Student: Which surface of the target does this nanobody cover?

Tutor: It lies across several strands and a neighbouring loop of a cupin domain-containing protein from Reichenbachiellaceae. The structures are predictions, and every change in binding is a computer model's assessment of them rather than a measurement.

Student: Here are the sequences, each numbered sequentially along its chain.

Target: MEVIRSIKSELIDSNRPIAKAIHKTDCGSTMCIGFNREMKLNEHVTHKPTTLLVLYGSIIYSEKAKTLQLDQLDQYKIPISMPHTVEAREDSMILLMQG

Starting nanobody: QVQLQESGGGLVQAGGSLRLSCAGSGRTDGIETMAWFRQAPGKEREFVSSILFEDDSTVYRDSVKGRFTIARDNAANAVYLQMNSLKPEDTAVYYCAAAEDSDLYRYWGQGTQVTVSS

How do they meet?

Tutor: The binder's CDR2 gathers around the target's loop residues Val45 and His47, while CDR3 reaches Met31 and Ile33 on a strand. Salt bridges to target residues including Lys24, Lys40, Glu43 and Lys48 flank them.

Student: Swaps are always in the binder, starting from this working design. What do E32L, S50L and D101L do together?

Tutor: They bring a large predicted loss, with no reliable binding pose. Previously, Glu32 in CDR1 pairs with target Lys24, Ser50 in CDR2 hydrogen-bonds to target His47, and Asp101 in CDR3 rests on target Met31. Leucine can supply neither polar interaction, but no single swap can be blamed.

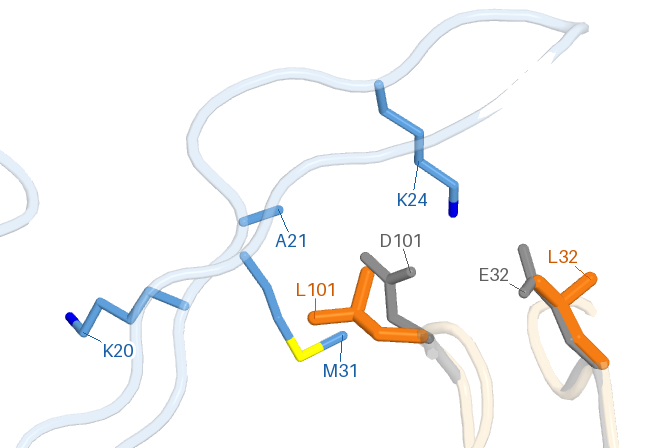
D101L and E32L near target Lys24 and Met31, with old side chains gray, new ones orange and target residues blue. Here and below, any dashes link polar atoms that lie close in one sampled model; the text counts only contacts that most of the models share.

Student: What about T33Q in CDR1?

Tutor: Predicted affinity is about level. Threonine grazes target His47, and glutamine only brushes that residue and Val45. Binder Asp103 picks up a backbone hydrogen bond with target His44, to no evident benefit. The working design stays.

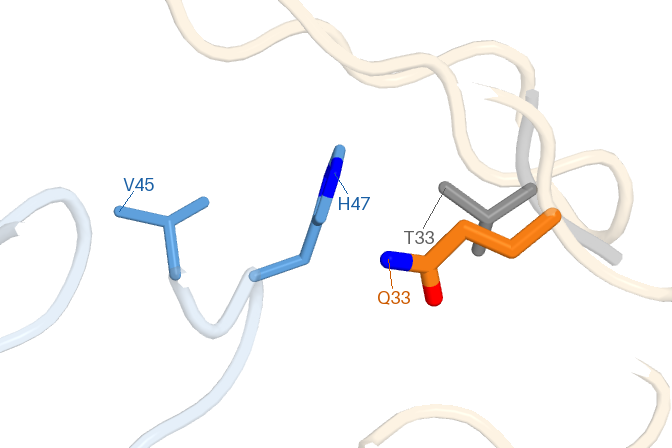
T33Q beside target Val45 and His47.

Student: And L52I, V59Y and S102R together?

Tutor: That mutant badly underperforms in silico. The original Leu52 leans on target His47, Val59 on target Val45, His47 and Ser81, and Ser102 on target Met31. Added bulk or charge could disrupt these contacts, but the mutant's placement is too uncertain to tell.

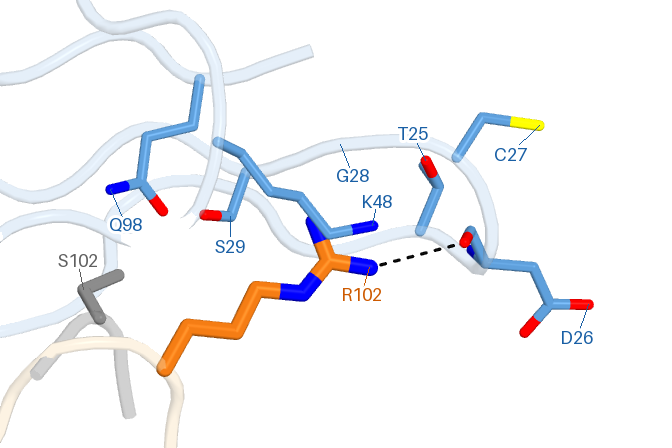
S102R with target residues including Ser29, Lys48 and Gln98.

Student: Suppose the trio is L52I, V59T and S102E.

Tutor: Predicted affinity is far lower, again without a trustworthy pose. Threonine makes position 59 more polar, and glutamate puts a negative charge where serine meets target Met31. Both trios also share L52I, so the cause stays open.

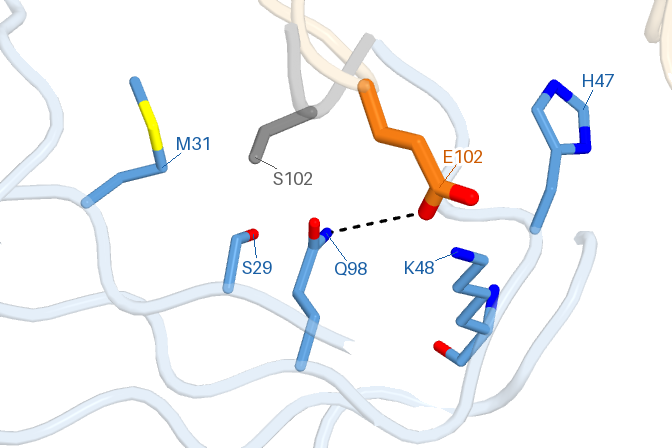
S102E near target Ser29, Met31 and Gln98.

Student: How do S50K, I51L and L52W fare in CDR2?

Tutor: The predicted loss is large, and no dependable complex emerges. All three original residues face target His47, though Ile51 hardly reaches it. Lysine and tryptophan may crowd that histidine, but this is only an inference.

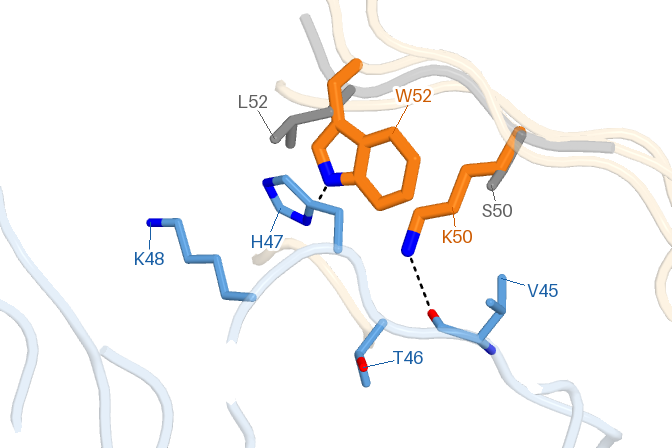
L52W and S50K beside target Val45, Thr46, His47 and Lys48.

Student: What does S102M do alone?

Tutor: It gives a predicted gain and becomes the working design. Serine touches only target Met31, whereas methionine settles against target Ser29, Met31, Leu96, Met97 and Gln98. Its long, flexible, nonpolar side chain probably covers strand surface that serine leaves bare.

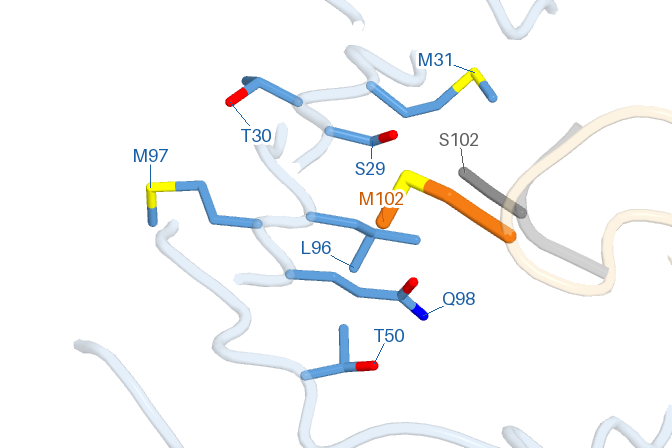
S102M among target Ser29, Met31, Leu96, Met97 and Gln98.

Student: With Met102 in place, how does V59Y do?

Tutor: Predicted affinity is lower, so valine stays. Tyrosine keeps the contacts with target Val45, His47 and Ser81, reaches Ile80 and hydrogen-bonds to the His47 backbone. Binder Thr33, Met102 and Asp103 also gain packing, but Asp103 loses a hydrogen bond to His47. The ring may fit awkwardly despite touching more.

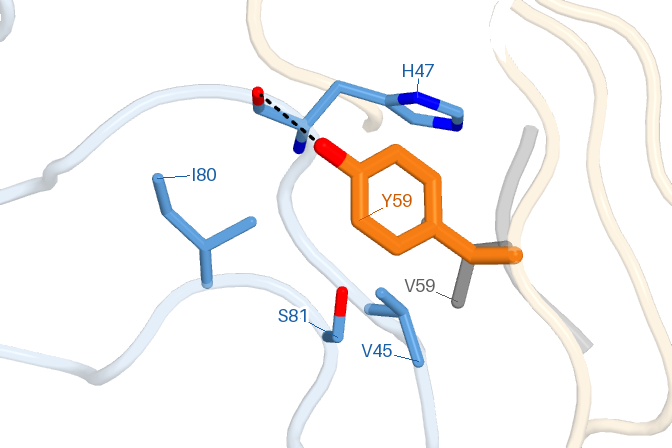
V59Y with target Val45, His47, Ile80 and Ser81.

Student: And V59I?

Tutor: This one outperforms the working design in silico and replaces it. Isoleucine meets the same target Val45, His47 and Ser81, and its extra carbon plausibly fills the space better. Binder Ser50 now packs against His47, Ser57 hydrogen-bonds to it, and Asp62 forms a salt bridge with target Lys64. Asp103 loses a hydrogen bond to His47 here too, so that loss alone cannot explain the tyrosine result.

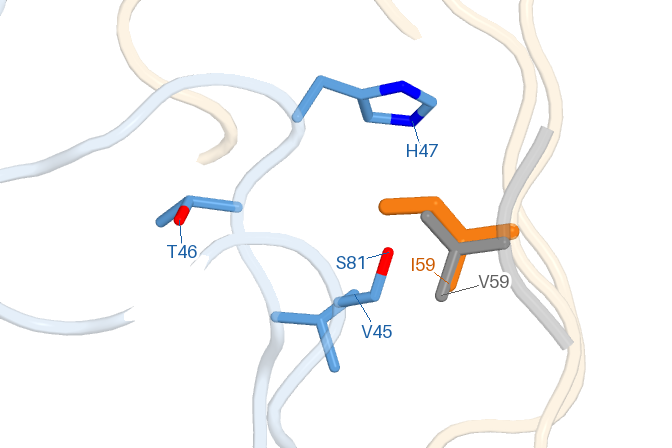
V59I against target Val45, His47 and Ser81.

Student: What happens with M102N?

Tutor: There is a predicted loss, so methionine remains. Asparagine hydrogen-bonds to target Ser29 and the Leu96 backbone and still touches Met31 and Gln98, but it gives up packing on Leu96 and Met97. Polar groups must shed water to make such bonds, which may be why they fail to replace the nonpolar coverage.

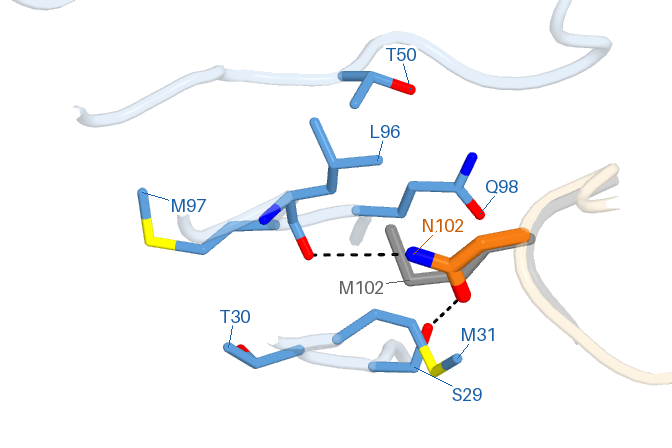
M102N near target Ser29, Met31, Leu96 and Gln98.

Student: How about L52M?

Tutor: Predicted affinity hardly moves. Methionine keeps leucine's contact with target His47 and extends to Lys48, which apparently adds little. Leucine stays.

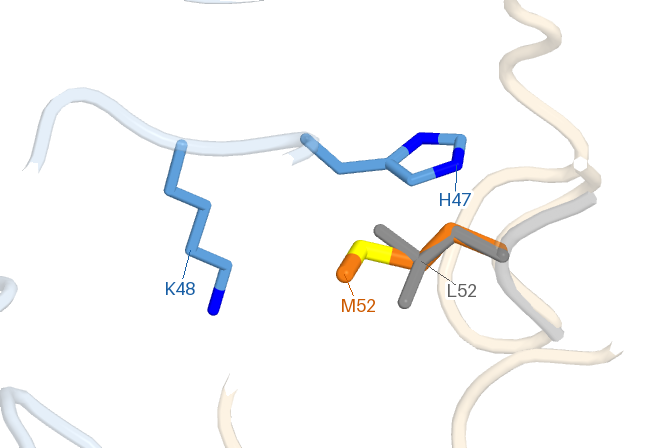
L52M beside target His47 and Lys48.

Student: And I51V?

Tutor: It ties in silico and is not adopted. Both side chains only skim target His47, so trimming a carbon changes little at the interface.

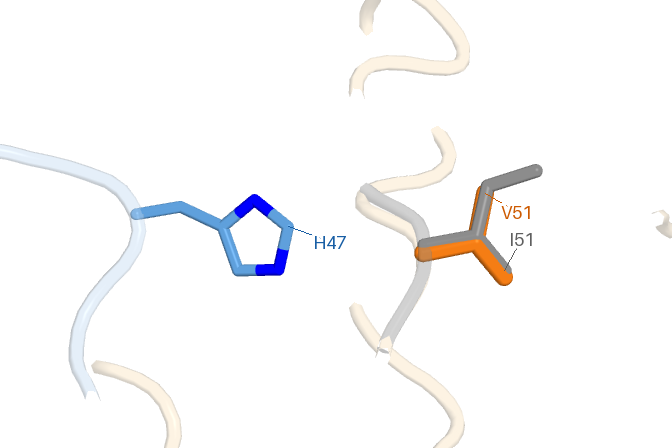
I51V near target His47.

Student: What does I59N do?

Tutor: It underperforms in silico, and isoleucine is kept. Asparagine hydrogen-bonds to target His47, Ser81 and the Thr46 backbone, and still touches Val45, but no longer packs on His47. This site seems to value a compact hydrophobic side chain above added hydrogen bonds.

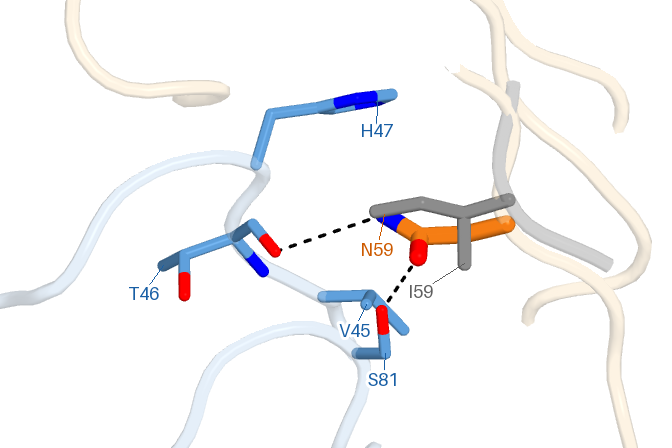
I59N with target Val45, Thr46, His47 and Ser81.

Student: What about I51V, L52N and T58I together?

Tutor: The prediction is essentially unchanged, as is the working design. Asparagine rests on target His47 as leucine does, and positions 51 and 58 remain marginal contacts. Binder Asp62 loses its salt bridge to target Lys64. In this combination, at least, position 52 tolerates a polar residue.

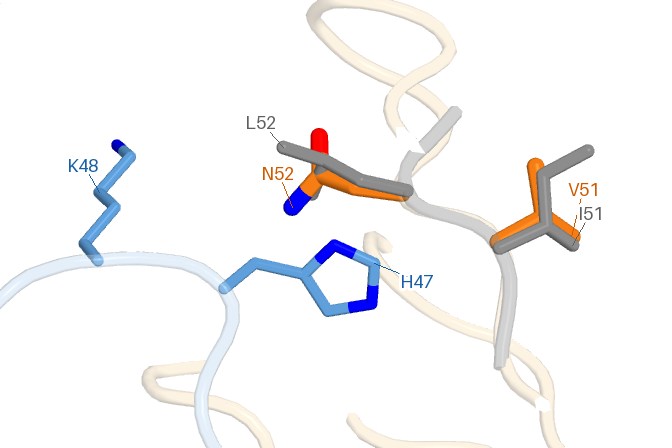
L52N and I51V near target His47 and Lys48.

Student: And I51V, S57T and T58I?

Tutor: Predicted affinity is higher, and all three swaps enter the working design. The contacts don't explain why: Ser57's hydrogen bond to target His47 goes, all three new residues just graze that histidine, and Asp62's bridge to target Lys64 is lost. Comparison with the previous mutant points toward Thr57, but position 52 also differs, so the credit belongs to the group.

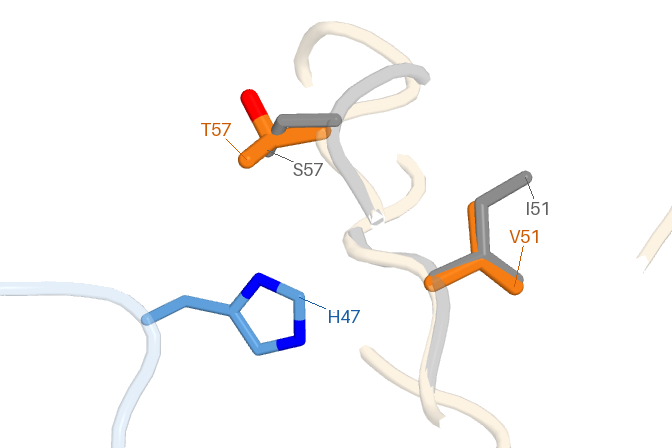
S57T and I51V near target His47.

Student: Back in CDR3, what about D103W?

Tutor: It yields a predicted loss, so aspartate stays. Asp103 sits against target Thr46 and His47 and hydrogen-bonds to the His47 backbone. Tryptophan keeps Thr46 but trades His47 for target His44 and Leu96, while binder Phe37 loses its packing on His44. New contacts with target Glu43, Lys64 and Lys24 don't compensate. The small polar side chain probably fits this loop better.

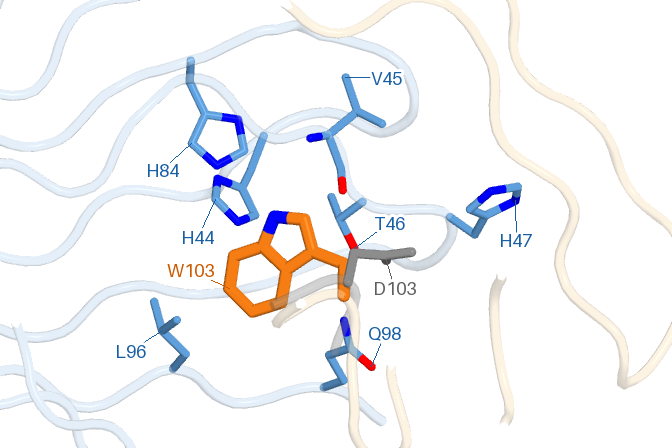
D103W among target His44, Thr46, His47 and Leu96.

Student: How does T57Q compare?

Tutor: The two are about even in silico, and threonine is retained. Glutamine turns a glancing contact with target His47 into packing and a hydrogen bond to its backbone, but binder Ser50 stops packing there. The changes may offset each other.

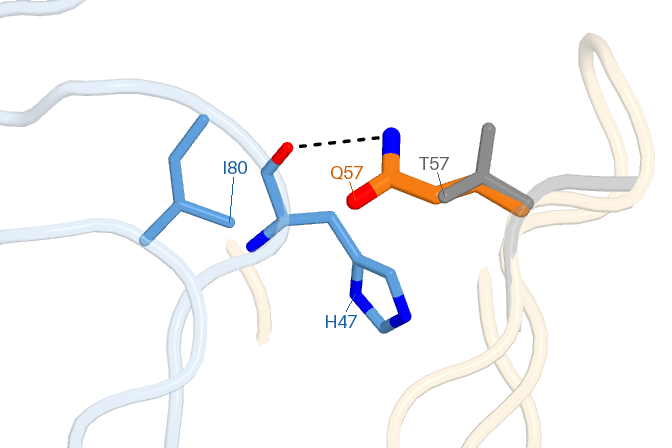
T57Q near target His47 and Ile80.

Student: And I59Y?

Tutor: Predicted affinity is much lower, so isoleucine stays. Tyrosine touches target His47 and Ser81 but loses Val45. Binder Ser50 also loses packing on His47, and Met102 on target Ser29, although Phe47, Thr57 and Asp103 gain contacts. As with V59Y, the ring seems a poor fit that shifts its neighbours.

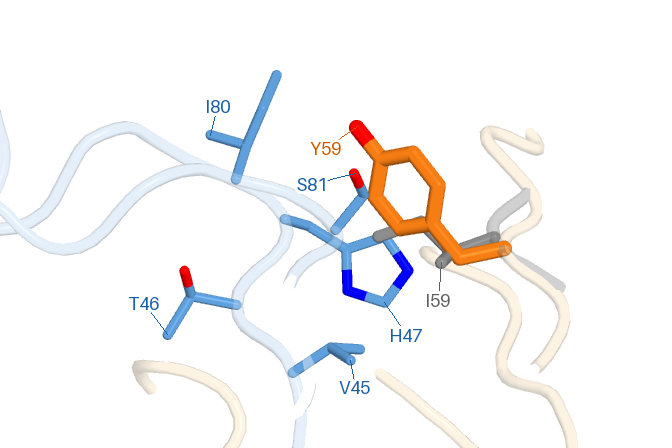
I59Y with target Val45, His47 and Ser81.

Student: Which design comes out best overall?

Tutor: The one carrying I51V, S57T, T58I, V59I and S102M. It far outperforms the start in silico, with a confidently predicted interface.

Its sequence is: QVQLQESGGGLVQAGGSLRLSCAGSGRTDGIETMAWFRQAPGKEREFVSSVLFEDDTIIYRDSVKGRFTIARDNAANAVYLQMNSLKPEDTAVYYCAAAEDMDLYRYWGQGTQVTVSS

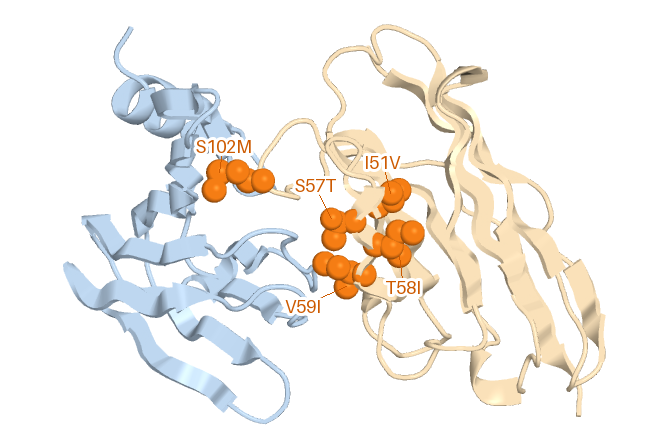
The final complex, with the target pale blue, the binder pale orange and the side chains that differ from the start as orange spheres.

Student: So what does this target want from a binder?

Tutor: The predictions favor two well-fitted hydrophobic contacts: isoleucine at binder position 59 against target Val45, His47 and Ser81, and methionine at 102 across the strands bearing target Met31 and Leu96, with binder Leu104 alongside. They also favor keeping Asp103 against the target's His47 backbone.

Around these, the best design retains Ser50's hydrogen bond to target His47, and salt bridges from binder Glu32 and Asp101 to target Lys24, Glu44 to Lys40, Glu54 to Lys48 and Arg61 to Glu43, though none of these is tested alone. Binder positions 33, 51, 52 and 57 tolerate some variation, and Val51, Thr57 and Ile58 are favored as a set.

The predictions argue against large aromatic residues at 59 or 103, and against trading the hydrophobic packing at 59 or 102 for asparagine's hydrogen bonds.